# A minibinder against snaclec agkicetin-C subunit beta-like

The starting design was a 72-residue helical minibinder against snaclec agkicetin-C subunit beta-like, from Labridae. All structures and changes in binding described here were computed, not measured.

Target sequence: MEAVLVKENKTWEEALEYCRDRQSDLVSLMFEAAQKEVLKISNNSQTAQVWTGLRNLADSWLWVDGEKMMYQAWKGDEMPRCPALRHRCGALLPKEGRWESWDCTKKLNFVCHKFGGGN

Starting binder: MKYTAEELADNIQDLVEVVGNPVYSLRMRRKALGFLKEGIEEYDERFDDPAYAESIQEAREAYERYFFRLIR

The binder's L15 and V18 (helix 1) and M28, A32 and F35 (helix 2) gathered around target L57. Binder D10 and D14 formed salt bridges with target R88 and R55, respectively, while V23 and Y24, in the loop between the helices, lay against the target helix carrying W12, E13 and L16.

Each variant was built on the best design so far, called the reference, and compared with it. All replacements were in the binder.

## 1. D10E

Introducing D10E raised the predicted affinity. The longer acidic side chain in helix 1 still rested on target L85 but lost the salt bridge to target R88, so the contacts did not explain the gain. This variant became the reference.

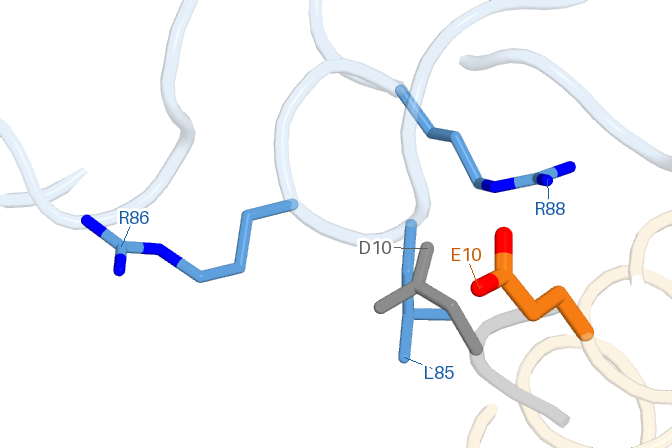
Close-up of D10E with target L85, R86 and R88, showing the old side chain in gray, the new one in orange and target residues in blue. These views use one predicted model apiece and draw its polar contacts as dashes; the text follows the consensus of the predictions, so the two can differ.

## 2. K31G

For K31G, the predicted outcome was a loss of affinity. The lysine had lain against target L62, whereas glycine made no lasting contact and may also have loosened helix 2. Binder D14 gained contacts with target L85 and R88, but the reference stayed.

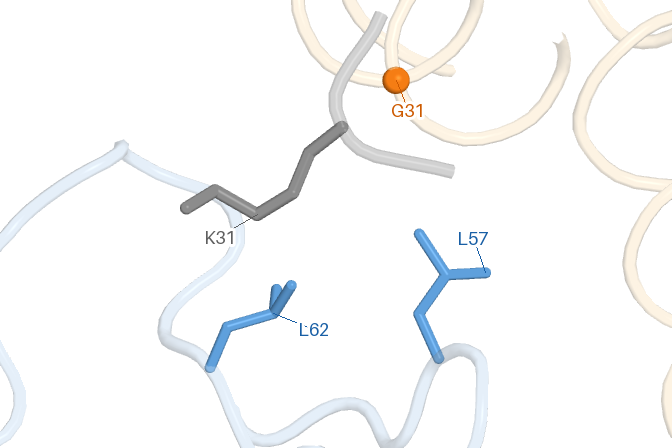
K31G with target L57 and L62.

## 3. E10Q/L15K/N21Q/S25D

Binding after E10Q/L15K/N21Q/S25D was predicted to be far weaker, and the binder could not be placed reliably. Binder L15 had contacted target L57, and N21 had hydrogen-bonded to target E13. A charged lysine beside that leucine was a plausible cause, though no replacement was tested alone. The variant was dropped.

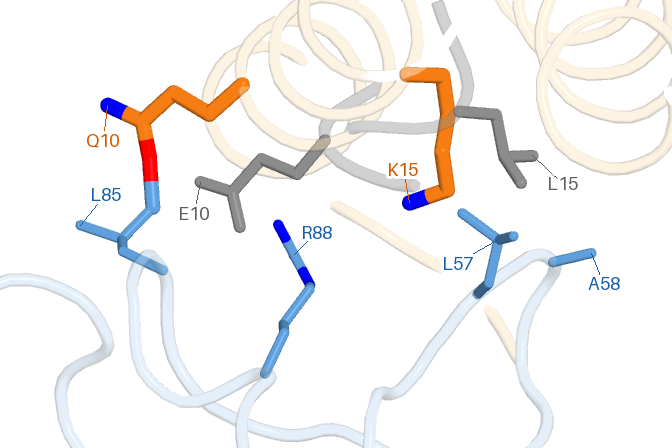
L15K and E10Q with target L57, A58, L85 and R88.

## 4. E17H

In this binder, E17H boosted predicted binding. The helix 1 glutamate had made no lasting contact, but histidine leaned on target E13 and hydrogen-bonded to it, and binder Y24 gained both kinds of contact with E13 too. Exchanging a negative charge for a hydrogen-bond donor probably suited this acidic neighbor. H17 was carried forward.

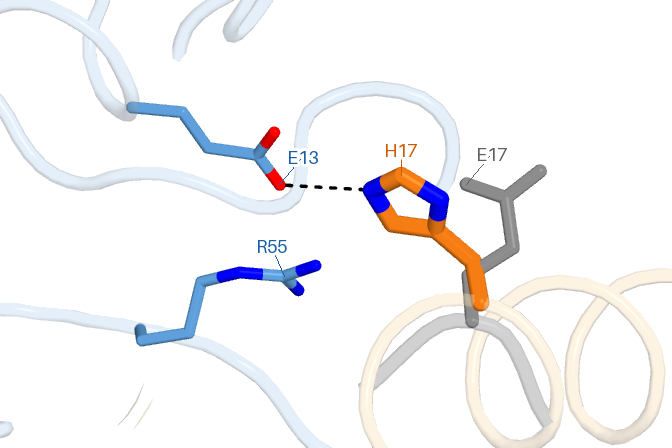
E17H with target E13 and R55.

## 5. E10W/V18L/Y24H/S25W

E10W/V18L/Y24H/S25W likely disfavored complex formation, and by a wide margin: no dependable binding arrangement emerged. Binder V18 had contacted target L57, and Y24 had covered target W12, E13 and L16. The added bulk or the loss of tyrosine may have spoiled the fit, but the effects could not be separated. The reference stood.

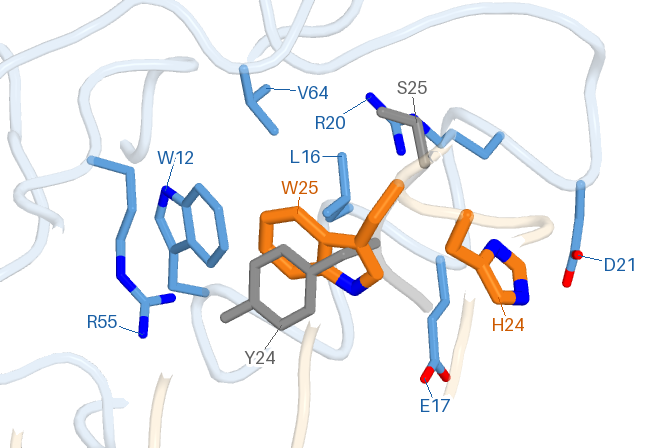
Y24H and S25W with target W12, L16, E17, R20, D21, R55 and V64.

## 6. E7G/N11I/L15I/M28F

Introducing E7G/N11I/L15I/M28F kept the predicted affinity about level. Binder I11 traded a hydrogen bond to target R88 for packing on target L85 and R88, while I15 only grazed target L57. Binder F28 kept methionine's partners, and position 7 stayed peripheral. Gains and losses may have canceled, and nothing was retained.

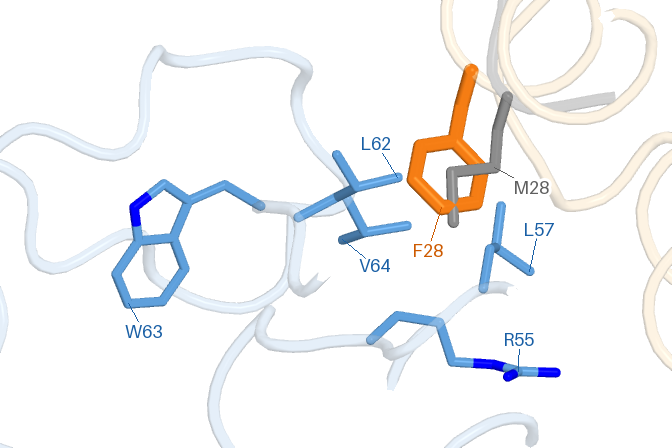
M28F with target R55, L57, L62, W63 and V64.

## 7. M1I

For M1I, the prediction was essentially no change in affinity. The binder's N-terminal methionine had touched target C82 and isoleucine did not, suggesting that this contact mattered little. M1 stayed.

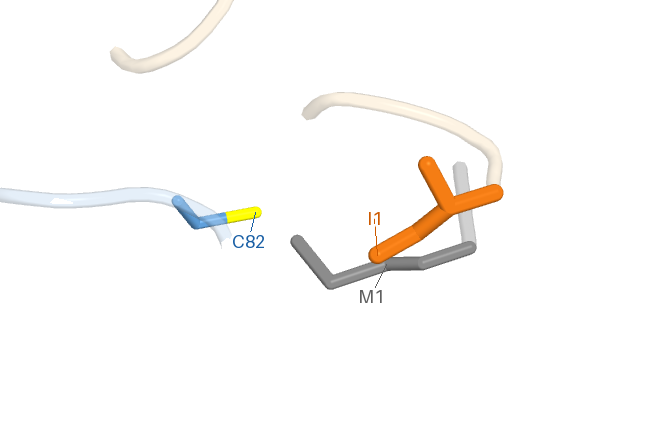
M1I with target C82.

## 8. A9F/E10D/M28F/Y43F

Binding after A9F/E10D/M28F/Y43F was predicted to be stronger. The restored binder D10 formed a salt bridge with target R86 and a backbone hydrogen bond to target R88. Binder F28 set an aromatic ring against target R55, L57, L62 and V64, where methionine had been, while F9 and F43 made no lasting target contact.

The binder's N-terminal contacts also shifted away from target C82: Y3 met target R81 and P83, and E7 paired with R81. No single replacement could be credited, and all four entered the reference.

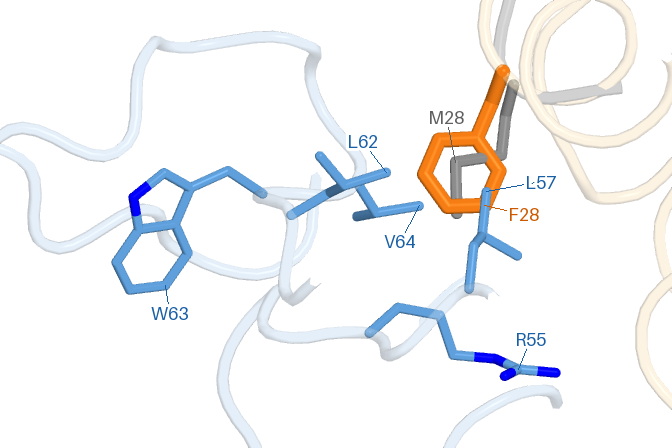
M28F with target R55, L57, L62, W63 and V64.

## 9. K2E/E6V/V23F/Y24F

In this binder, K2E/E6V/V23F/Y24F reduced predicted binding. Binder F23 lost valine's contact with target L16, and F24, lacking a hydroxyl, lost the hydrogen bonds to target E13 and R55. Positions 2 and 6 gave up only glancing contacts with target arginines. The variant did not isolate a cause and was set aside.

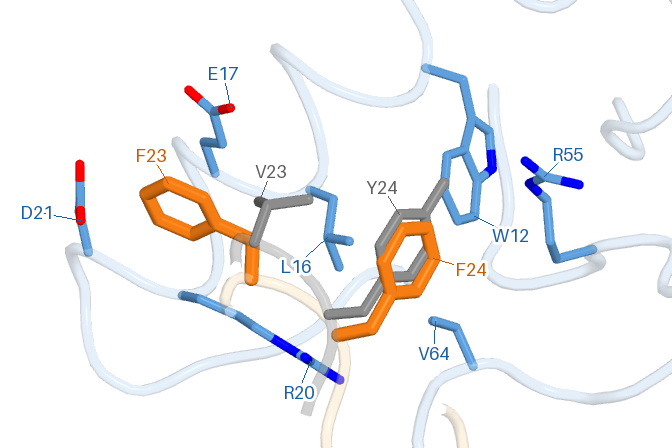
Y24F and V23F with target W12, L16, E17, R20, D21, R55 and V64.

## 10. K2N

K2N likely left complex formation unaffected. The lysine, in the binder's N-terminal loop, had only brushed target R81, and asparagine found no partner. Binder Y3 and E7 also let go of R81, at no evident cost. The reference was unchanged.

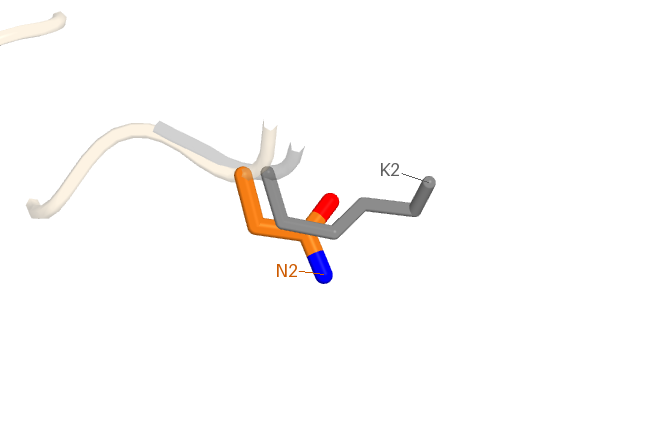
K2N, with no target residue close enough to be drawn.

## 11. D14W

Introducing D14W lowered the predicted affinity sharply. The helix 1 aspartate had formed a salt bridge with target R55 and rested against target R88. Tryptophan still touched R55 but lost both of those interactions, and a bulky, neutral ring probably fitted poorly between the arginines. D14 stayed.

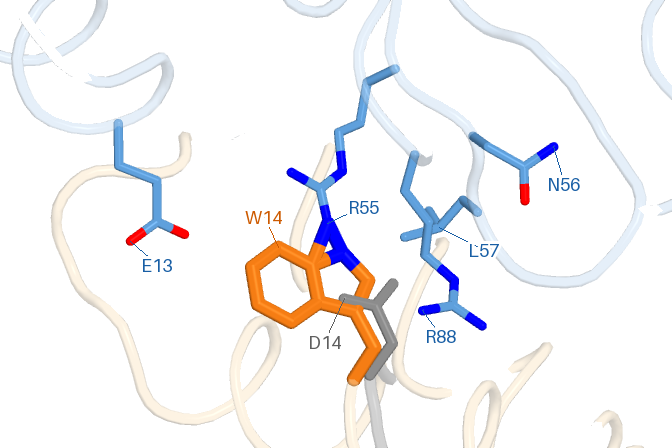
D14W with target E13, R55, N56, L57 and R88.

## 12. Y24F

For Y24F alone, the predicted affinity was about unchanged. The ring still covered target W12, E13, L16 and V64, so the lost hydrogen bonds to target E13 and R55 appeared dispensable. The decline in variant 9 therefore probably involved its other replacements. The reference kept Y24.

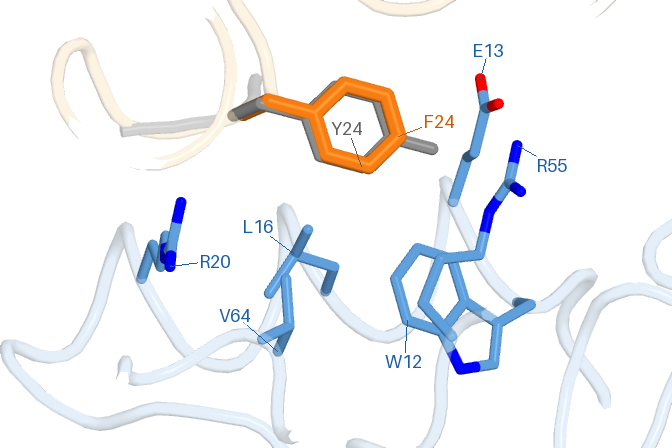
Y24F with target W12, E13, L16, R20, R55 and V64.

## 13. K2R

Binding after K2R was computed to be much the same. Arginine preserved the positive charge but, like asparagine, lost the faint contact with target R81. Position 2 seemed to contribute little, and K2 remained.

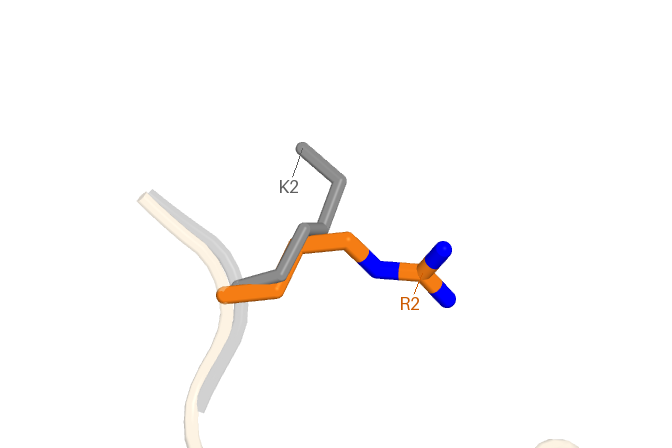
K2R, with no target residue near enough to be drawn.

## 14. F28S

In this binder, F28S reduced predicted binding. Phenylalanine had reached from helix 2 to target R55, L57, L62 and V64, whereas serine only skimmed L57 and V64. A small polar side chain probably left this largely hydrophobic patch underfilled. F28 was kept.

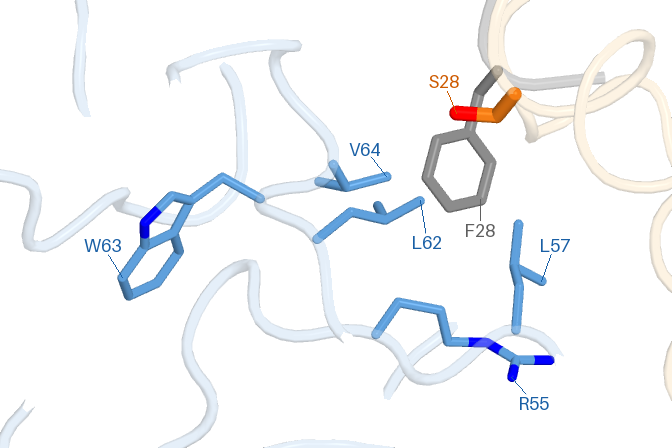
F28S with target R55, L57, L62, W63 and V64.

## 15. S25T

S25T likely had little effect on complex formation. Both residues made only slight contact with target R20 from the binder's loop, so the extra methyl group apparently had little to engage. The reference kept S25.

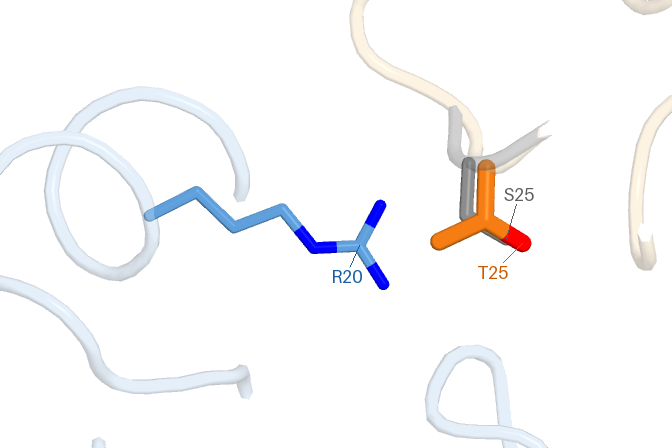
S25T with target R20.

## 16. D14N

Introducing D14N lowered the predicted affinity. Asparagine stayed against target R88 and hydrogen-bonded to target R55 and the backbone of target N56, but could not form the salt bridge. Since it is about the size of aspartate, the result pointed to charge as important here, consistent with D14W. It was not adopted.

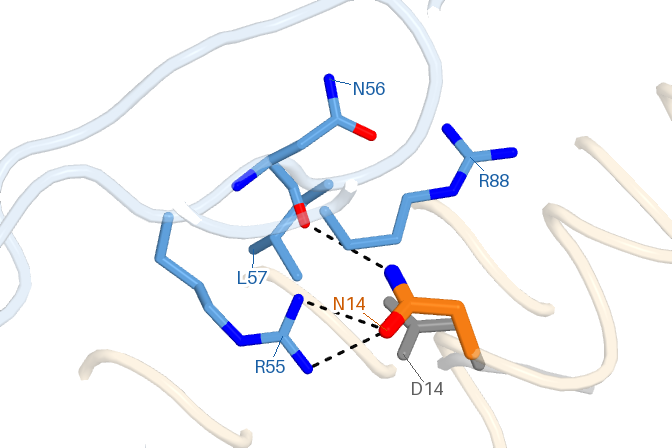
D14N with target R55, N56, L57 and R88.

## The final design

Variant 8 was the best overall, with far stronger predicted binding than the start and a confidently modelled interface. It carried A9F, E17H, M28F and Y43F, with position 10 back at aspartate.

Final binder: MKYTAEELFDNIQDLVHVVGNPVYSLRFRRKALGFLKEGIEEFDERFDDPAYAESIQEAREAYERYFFRLIR

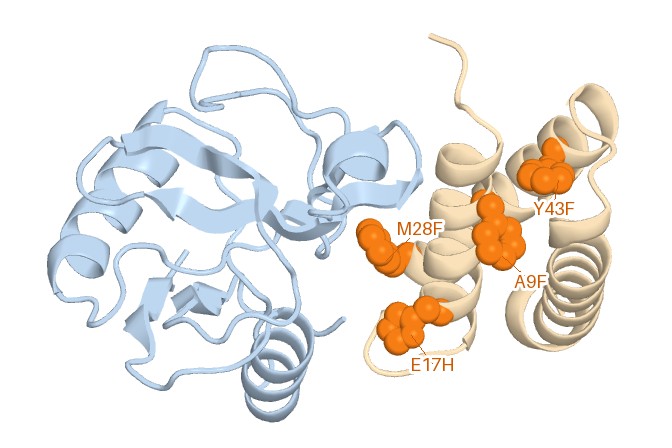
The whole final complex, with the target in pale blue, the binder in pale orange and side chains that differ from the start as orange spheres.

## What this target wants from a binder

The predictions favored a small acidic residue at binder position 14, facing target R55, and histidine over glutamate at 17, beside target E13. They also favored a large hydrophobic side chain, phenylalanine or methionine, at 28. Binder L15, V18, A32 and F35 completed the nonpolar cover over target L57, though none was tested alone. At binder position 24, tyrosine and phenylalanine served about equally against target W12 and L16.

Both acids appeared at binder position 10 in improved designs, near target R86 and R88. Positions 1, 2 and 25 tolerated the single replacements tried, and contacts with target R81 came and went without a consistent effect. The predictions argued against neutralizing or enlarging binder D14, shrinking F28 to serine, or putting glycine in place of K31 beside target L62.